# Stepwise redesign of a nanobody against a phage integrase family protein

The target is a phage integrase family protein from Rhodospirillales, possibly one domain of it.

Target sequence: MSRLRERMIEDMTLAGMAPESQRAYLRSVRQLAAYYRRSPDHLGEDDVRTYLVGLVDKGVARGTFKTALFGIKFFFTRTLDVDWDLFKKDDFGFRNRSGCRMPFPMSTSAVCWAA

Starting nanobody, numbered like the target in plain sequence order: EVQLLESGGGLVQAGDSLRLSCAASGRTSLLRRMGWFRQAPGKEREFVAAINLIIGTTYYADSVKGRFTISRDNAKNTVYLQMNSLKPEDTAIYYCAAKTGLTIGAVPDEGAYDYWGQGTQVTVSS

Predicted starting complex, target first:
């Protein structure tokens, strides 16, 4: 855990992230790990998808979801170097699409998230 | 900076085995993935194999699955490519490549890799 945290900090620093943003991203990964009571490197794509959908279903604030999504995406794609479809498109339910759940208008593109 | 040094290339007969090594030096803590690409004369460089240095997942091009095995020794910052049942069409310059967390890119996309070795020649005669 602390080794992965150090690697993530290194990645965020090289990406030019401010200390406040780095703390927010680290908190997001810690919350994910705490939710499952497992080290985050042991979580699979479906685990992470379920967690993020769960935040949408609970109606968390747009900023809270955005920070969780971006921090978790950064960790898995940059620090763990996973190649998951989950992170290749903005397909979470914060976009308006016909016949889809309408959480928040955060983008000019709409993506349907089917339950 | 990261430097990559390939070794183990050579001339072998079809059906033989060969093991390539790629030793990484410098700021190796930045590395997240290492892999191999190859380029035959007159052809585009193509993906061969890669390994995730953090969680250990391996990836292979369809043309080498079941014949090539990629592995790592994290203590030595070295990645190996065991090439079995070599064919004349495996003849190419083999390049080691490494990716940091600075980029996001698909495993077979050579543009995703930040550091490259000089290459080592593998020639498989009939």
């Amino acid at each position: 855990m602390s080794r992965l945290r150090e690697r993530m900090i290194e990645d965020m620093t090289l990406a030019g992230m401010a200390p406040e943003s780095q703390r927010a991203y680290l908190r997001s990964v810690r919350q994910l790990a705490a939710y499952y009571r497992r080290s985050p490197d042991h979580l699979g794509e479906d685990d992470v998808r379920t967690y993020l959908v769960g935040l949408v279903d609970k109606g968390v604030a747009r900023g809270t979801f955005k920070t969780a999504l971006f921090g978790i995406k950064f960790f898995f794609t940059r620090t763990l170097d996973v190649d998951w479809d989950l992170f290749k498109k903005d397909d979470f339910g914060f976009r308006n699409r016909s016949g889809c759940r309408m959480p928040f208008p955060m983008s000019t593109s709409a993506v349907c998230w089917a339950a | 900076e990261v430097q990559l040094l390939e070794s183990g290339g050579g001339l072998v007969q079809a059906g033989d085995s060969l093991r390539l090594s790629c030793a990484a030096s410098g700021r190796t803590s930045l590395l997240r993935r290492m892999g191999w690409f190859r380029q035959a004369p007159g052809k585009e460089r193509e993906f061969v194999a890669a390994i995730n240095l953090i969680i250990g997942t391996t990836y292979y091009a369809d043309s080498v699955k079941g014949r090539f095995t990629i592995s790592r020794d994290n203590a030595k910052n070295t990645v190996y490519l065991q090439m079995n049942s070599l064919k004349p069409e495996d003849t190419a310059i083999y390049y080691c490549a490494a990716k940091t967390g600075l980029t996001i890119g698909a495993v077979p996309d050579e543009g995703a890799y930040d550091y490259w070795g000089q290459g080592t020649q593998v020639t498989v005669s009939s």

Every structure and every effect described here was computed, not measured: each outcome rests on how a structure prediction model scored the interface.

1. The first substitution was p.Asn52Tyr, in CDR2. In the p.Asn52Tyr variant, the interaction with the target was predicted to be greatly weakened. In the starting design, the Asn52 side chain hydrogen-bonded to the backbone of the target's Leu80 and Asp81, where a helix gives way to a loop. With tyrosine, the model did not settle on a reliable placement, so no replacement contacts can be read. A likely reason is size: tyrosine is far bulkier than the small, polar asparagine that had fitted there. The starting design remained the template.

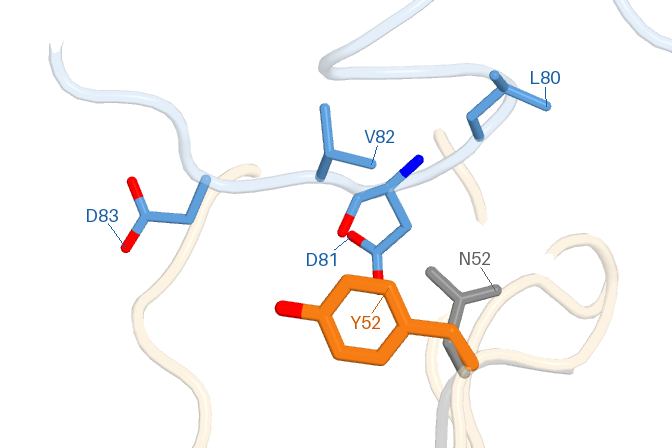
Close-up of p.Asn52Tyr, with the old side chain in gray, the new one in orange and the target's Leu80, Asp81, Val82 and Asp83 in blue. Dashes in these pictures mark polar contacts in a single prediction; the text follows the consensus of the predictions, so the two can differ.

2. Next came p.Ile55Leu, also in CDR2. Predicted affinity after p.Ile55Leu stood above that of the template. Ile55 had been only marginally in touch with the target's Asp41, Leu80 and Val82. Leu55 rested properly against Leu80. The two side chains have the same size and greasiness but branch differently, so the gain probably came from shape, which let leucine meet another leucine more fully. The variant became the new template.

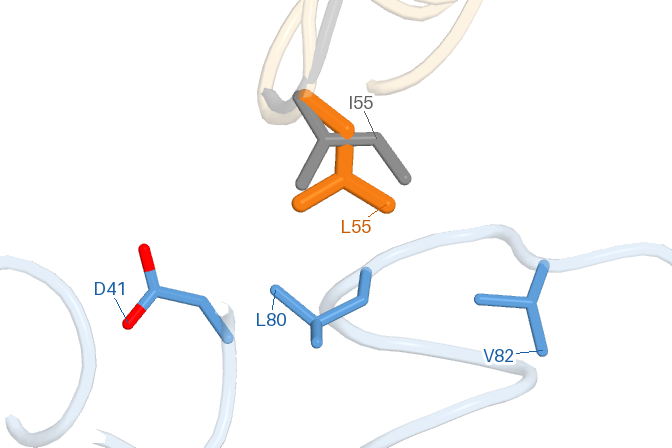
Close-up of p.Ile55Leu, with the target's Asp41, Leu80 and Val82.

3. The third step moved to CDR1 with p.Arg33Ile. p.Arg33Ile on the binder: predicted binding far down versus the template. Arg33 had formed a salt bridge with the target's Asp81 and lain against it. Once isoleucine was in place, the predicted complex could no longer be trusted in detail. The simplest inference is that a neutral, greasy side chain offers nothing to pair with an acid, leaving Asp81 without one of its positive partners. The template was kept.

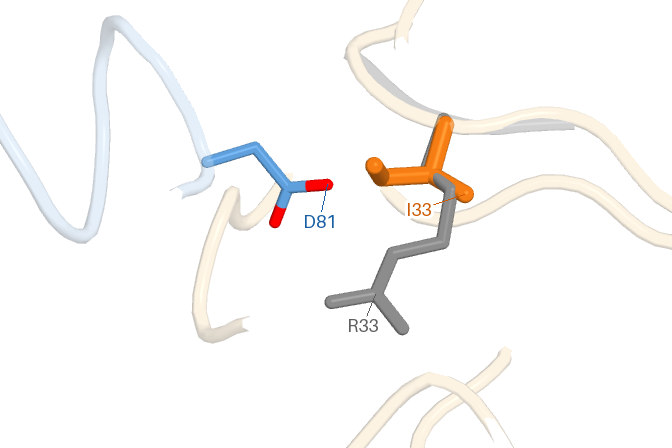
Close-up of p.Arg33Ile, the variant laid onto the earlier design's pose, with the target's Asp81.

4. Step four returned to position 55 with p.Leu55Val. In the p.Leu55Val variant, the interaction with the target was predicted to be weakened. Leu55 had been packing against the target's Leu80; Val55 came only loosely near Leu80 and Asp41. Valine is just as nonpolar but shorter, so it probably could not fill the space that leucine had filled. The template, with Leu55, carried on.

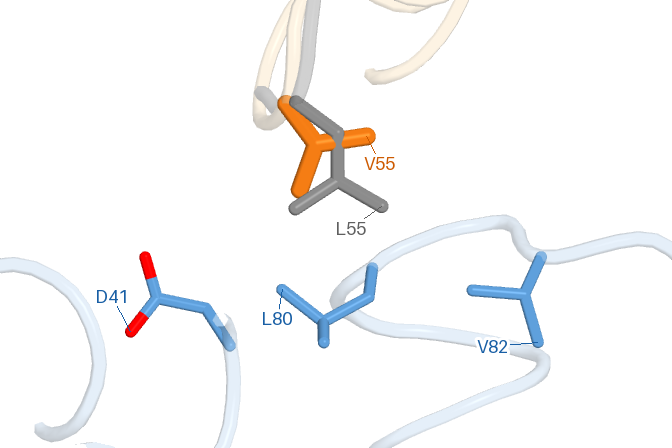
Close-up of p.Leu55Val, with the target's Asp41, Leu80 and Val82.

5. Three substitutions were then made together: p.Ser29Ala in CDR1, p.Ile54Pro in CDR2 and p.Gly101Thr in CDR3. Predicted affinity after p.Ser29Ala, p.Ile54Pro and p.Gly101Thr stood far below that of the template. Before the change, Ser29 hydrogen-bonded to the target's Glu10, Ile54 packed against Arg7 and Leu80, and the backbone of Gly101 hydrogen-bonded to Arg78. Afterward, none of the three could be placed with confidence. Alanine cannot make serine's side-chain hydrogen bond, and proline is rigid, but the combined result does not show which change did the damage. The template stood.

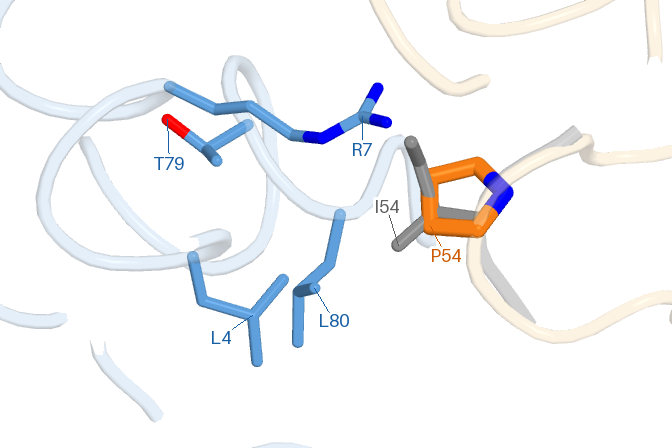
Close-up of p.Ile54Pro, the variant laid onto the earlier design's pose, with the target's Leu4, Arg7, Thr79 and Leu80.

6. A single CDR1 substitution followed, p.Leu30Phe. p.Leu30Phe on the binder: predicted binding about flat versus the template. Leu30 had packed against two helical residues of the target, Glu10 and Leu14. Phe30 kept its contact with Glu10 but lost the one with Leu14. Phenylalanine is larger and still nonpolar, which may be why the position tolerated it without gaining from it. With no clear advantage, it was not carried forward.

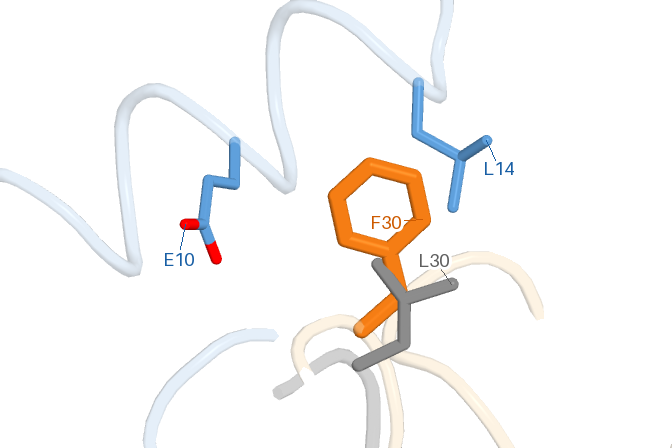
Close-up of p.Leu30Phe, with the target's Glu10 and Leu14.

7. Step seven tried p.Ser29Asn, next door in CDR1. In the p.Ser29Asn variant, the interaction with the target was predicted to be roughly preserved. Ser29 had hydrogen-bonded to the target's Glu10. With asparagine that bond was gone, and the residue's backbone instead hydrogen-bonded to Arg7. One polar contact had been exchanged for another, which probably explains why little changed overall. The template kept Ser29.

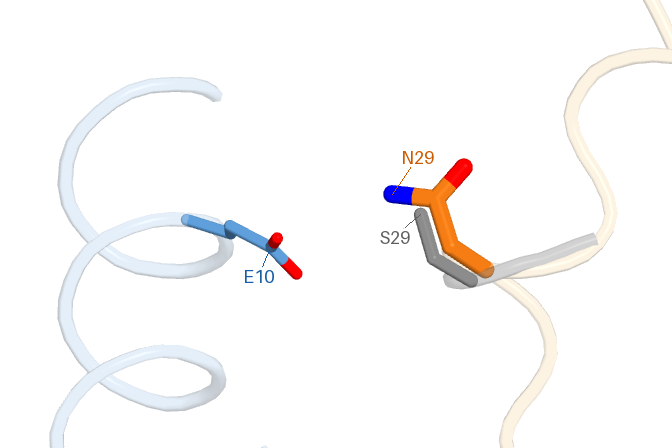
Close-up of p.Ser29Asn, with the target's Glu10.

8. The same position was then changed to a greasy residue, p.Ser29Met. Predicted affinity after p.Ser29Met stood about level with that of the template. The exchange matched the one seen with asparagine: the hydrogen bond to the target's Glu10 disappeared, and a backbone hydrogen bond to Arg7 took its place. Since a polar and a nonpolar side chain gave much the same result, the character of the side chain here probably matters little. Ser29 stayed in the template.

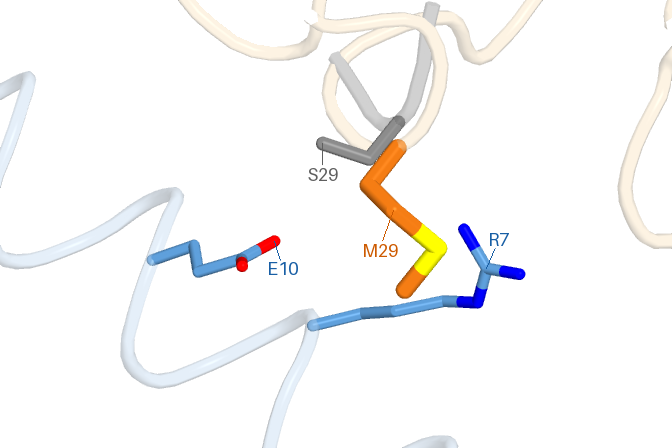
Close-up of p.Ser29Met, with the target's Arg7 and Glu10.

9. Attention turned back to CDR2 with p.Ile54Arg. p.Ile54Arg on the binder: predicted binding far down versus the template. Ile54 had packed against the target's Arg7 and Leu80. The arginine variant gave no dependable arrangement at the interface, so its new surroundings are unknown. Charge offers a plausible reason: a positive side chain replaced a nonpolar one close to the target's own positive Arg7. The substitution was dropped.

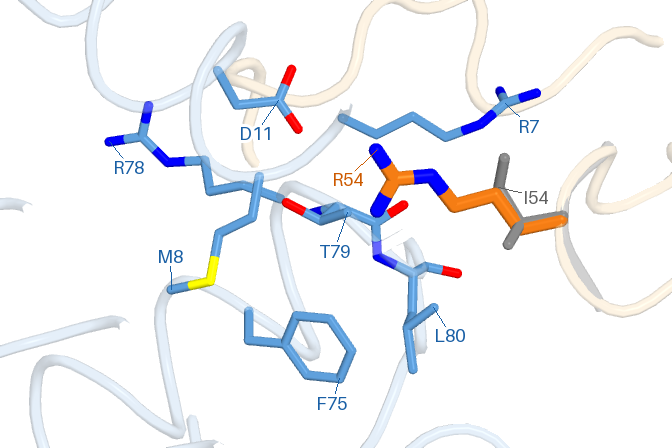
Close-up of p.Ile54Arg, the variant laid onto the earlier design's pose, with the target's Arg7, Met8, Asp11, Phe75, Arg78, Thr79 and Leu80.

10. Position 55 was tested again, this time with p.Leu55Gly. In the p.Leu55Gly variant, the interaction with the target was predicted to be greatly weakened. Leu55 had supplied the packing against the target's Leu80. Glycine has no side chain with which to do so, and the model lost its confident view of the complex. This fits the milder loss with valine: the less side chain there was to cover Leu80, the worse the prediction became. Leu55 remained in the template.

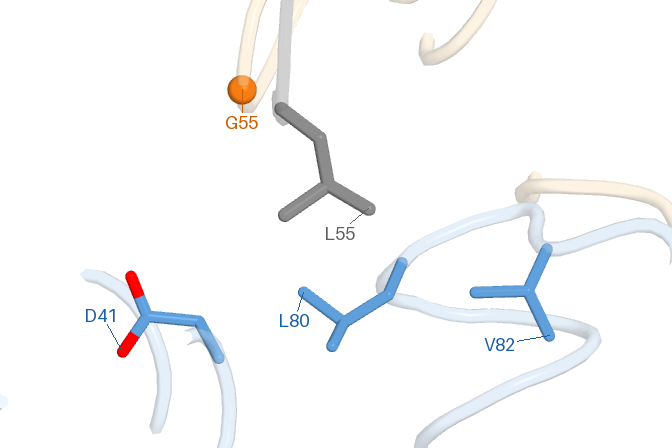
Close-up of p.Leu55Gly, the variant laid onto the earlier design's pose, with the target's Asp41, Leu80 and Val82.

11. Step eleven revisited position 30 with p.Leu30Ile. Predicted affinity after p.Leu30Ile stood above that of the template. Ile30 packed against the target's Glu10 and Leu14, just as Leu30 had. Elsewhere, two binder contacts were lost: Arg32 no longer packed against Asp81, nor Ile54 against Arg7. The listed contacts therefore do not explain the improvement. At most, isoleucine kept the nonpolar character that suits a neighbor like Leu14. This variant became the new template.

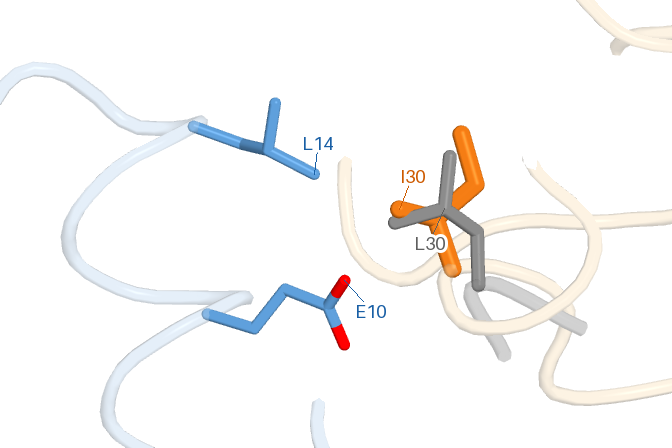
Close-up of p.Leu30Ile, with the target's Glu10 and Leu14.

12. In CDR3, p.Thr103Pro was next. p.Thr103Pro on the binder: predicted binding down versus the template. Thr103 had only brushed the target's Arg78, and Pro103 made no lasting contact at all. The more telling change was next door, where the binder's Leu102 stopped packing against the target's Leu14. Proline is rigid, so it may have shifted the loop enough to pull Leu102 away. The template kept Thr103.

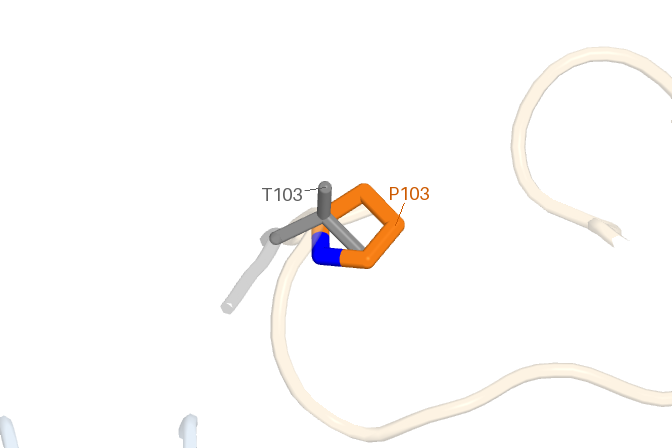
Close-up of p.Thr103Pro, with no target residue close enough to be drawn.

13. Another triple change followed in CDR3: p.Ile104Thr, p.Ala106Pro and p.Ala112Val. In the p.Ile104Thr, p.Ala106Pro and p.Ala112Val variant, the interaction with the target was predicted to be strengthened. Ile104 had packed against the target's Arg78; Thr104 packed against both Thr77 and Arg78. Pro106 came marginally near Asp83, where Ala106 had touched nothing, and position 112 had no steady contact before or after. The binder's Lys99 also gained packing against Asp81. Threonine's polarity may suit Thr77 and Arg78, but the three changes were never separated, so none can claim the gain. Together they became part of the new template.

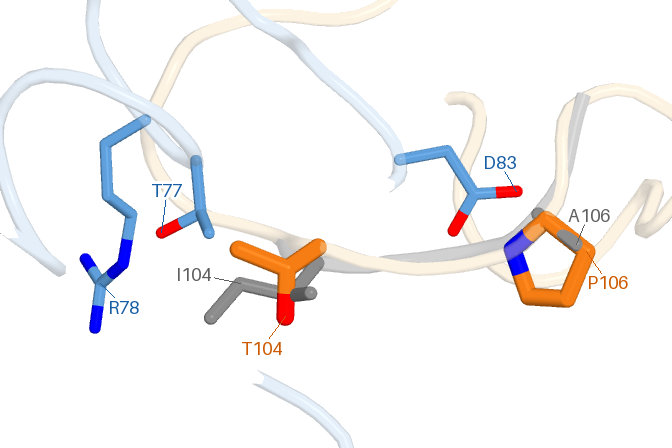
Close-up of p.Ile104Thr and p.Ala106Pro, with the target's Thr77, Arg78 and Asp83.

14. Position 55 came up once more with p.Leu55Pro. Predicted affinity after p.Leu55Pro stood far below that of the template. Again the contact at stake was the packing of Leu55 against the target's Leu80, and again the new residue could not be located reliably. Proline is nonpolar, so greasiness alone was evidently not enough; its compact, rigid ring probably cannot stand in for leucine's longer, flexible side chain. The template was unchanged.

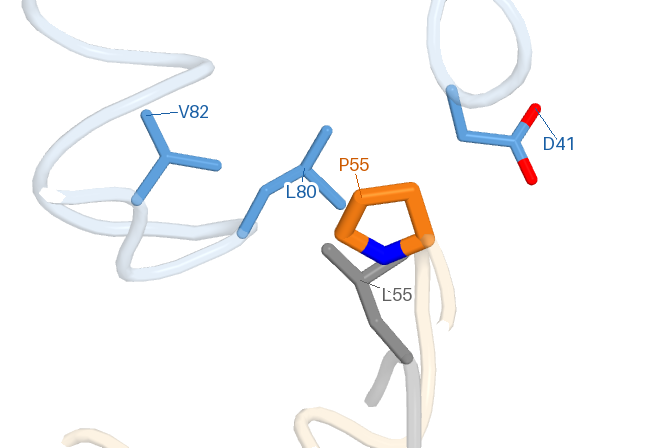
Close-up of p.Leu55Pro, with the target's Asp41, Leu80 and Val82.

15. The next substitution was p.Lys99His, in CDR3. p.Lys99His on the binder: predicted binding far down versus the template. Lys99 had packed against the target's Asp81 and formed a salt bridge with it, whereas His99 scarcely reached it. The binder's arginines were disturbed too: Arg32 lost its hydrogen bond to the backbone of Arg7 and its salt bridge with Glu10, though it gained packing against Asp81, while Arg33 no longer packed there. Histidine is mostly uncharged at neutral pH, so it was probably a poor substitute for lysine beside an acid. Lys99 was retained.

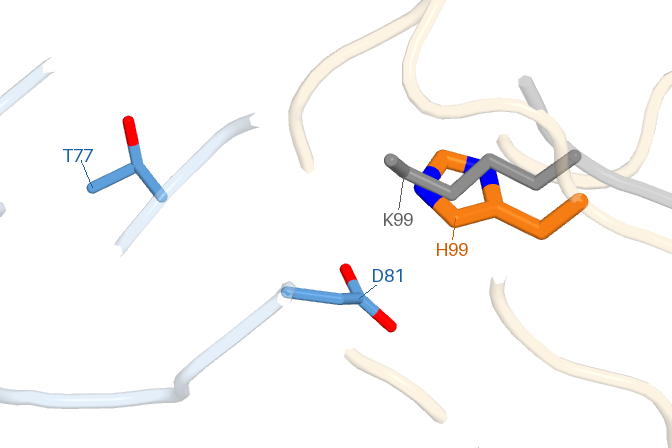
Close-up of p.Lys99His, with the target's Thr77 and Asp81.

16. Step sixteen placed an acid in CDR3 with p.Gly101Glu. In the p.Gly101Glu variant, the interaction with the target was predicted to be greatly weakened. The backbone hydrogen bond from position 101 to the target's Arg78 survived, and Glu101 even added a salt bridge with Arg78. It also sat against Asp11, however, and two negative charges side by side repel, which probably outweighed the gain. Elsewhere on the binder, Ile30 lost its packing against Leu14, and Arg32 gave up its salt bridge with Glu10 and its hydrogen bond to the backbone of Arg7, gaining only packing against Asp81. The template kept Gly101.

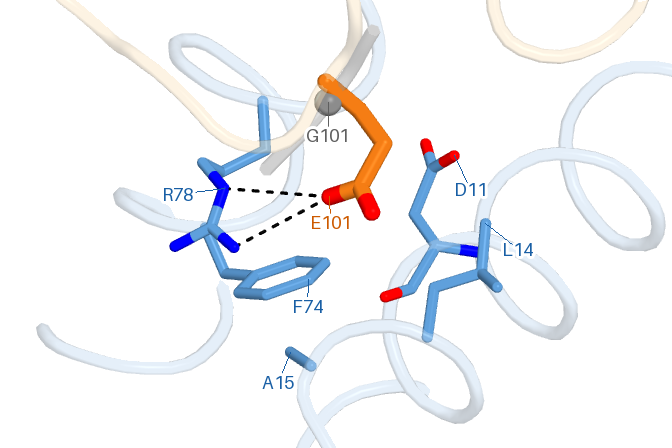
Close-up of p.Gly101Glu, with the target's Asp11, Leu14, Ala15, Phe74 and Arg78.

17. Step seventeen was p.Thr103Arg, again in CDR3. Predicted affinity after p.Thr103Arg stood about level with that of the template. Thr103 had hardly met the target's Arg78, and Arg103 found no steady partner. The binder's Lys99 lost its packing against Asp81, with little predicted cost. A side chain that makes so little contact probably has little to give or lose. The template was not replaced.

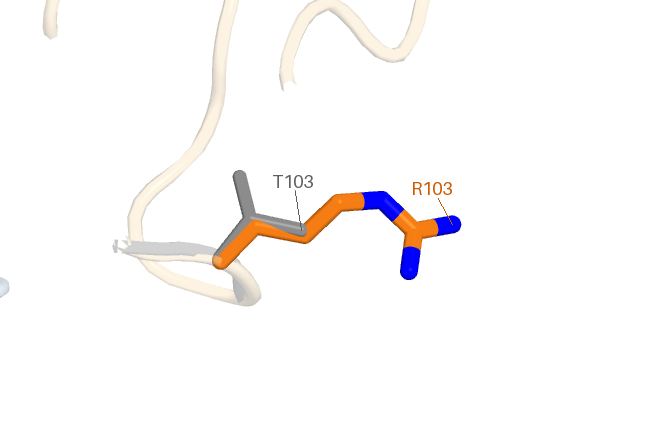
Close-up of p.Thr103Arg, with no target residue close enough to be drawn.

The best design overall was therefore the one reached at step 13, which carries p.Leu30Ile, p.Ile55Leu, p.Ile104Thr, p.Ala106Pro and p.Ala112Val. Its binding was predicted to be far stronger than that of the starting nanobody, with a confidently modelled interface.

Final nanobody sequence: EVQLLESGGGLVQAGDSLRLSCAASGRTSILRRMGWFRQAPGKEREFVAAINLILGTTYYADSVKGRFTISRDNAKNTVYLQMNSLKPEDTAIYYCAAKTGLTTGPVPDEGVYDYWGQGTQVTVSS

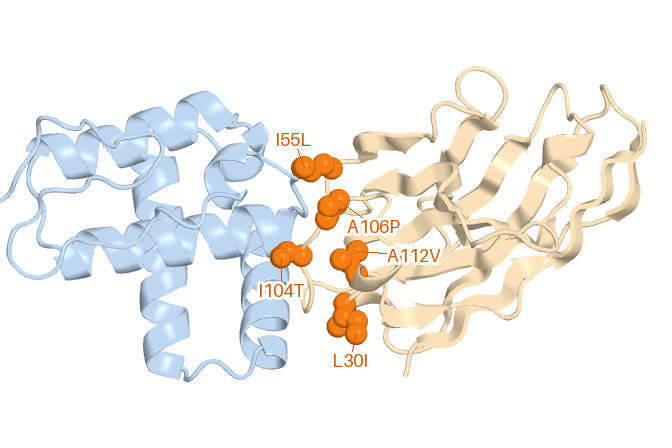
The whole final complex, with the target in pale blue, the binder in pale orange and the side chains that differ from the start as orange spheres.

What does this target want from a binder? The predictions favor positive charge around Asp81, supplied by Arg33 and Lys99; isoleucine at 33 and histidine at 99 both fared far worse. Arg32 adds salt bridges to Glu10 and Asp11, though it was never varied. Leu80 wants a leucine at position 55, since isoleucine, valine, glycine and proline all ranked lower. Beside it, asparagine at 52 suits the exposed backbone, and tyrosine does not.

Position 30 should stay nonpolar, with isoleucine predicted best of the three residues tried. Position 54 should not become arginine; proline there is suspect, but was tested only in a group. At 101, glycine is the safe choice: glutamate was harmful, while threonine was never tested alone. Position 29 is forgiving, and 103 accepts arginine but not proline. Threonine at 104 came as part of a winning trio, so its own share remains open.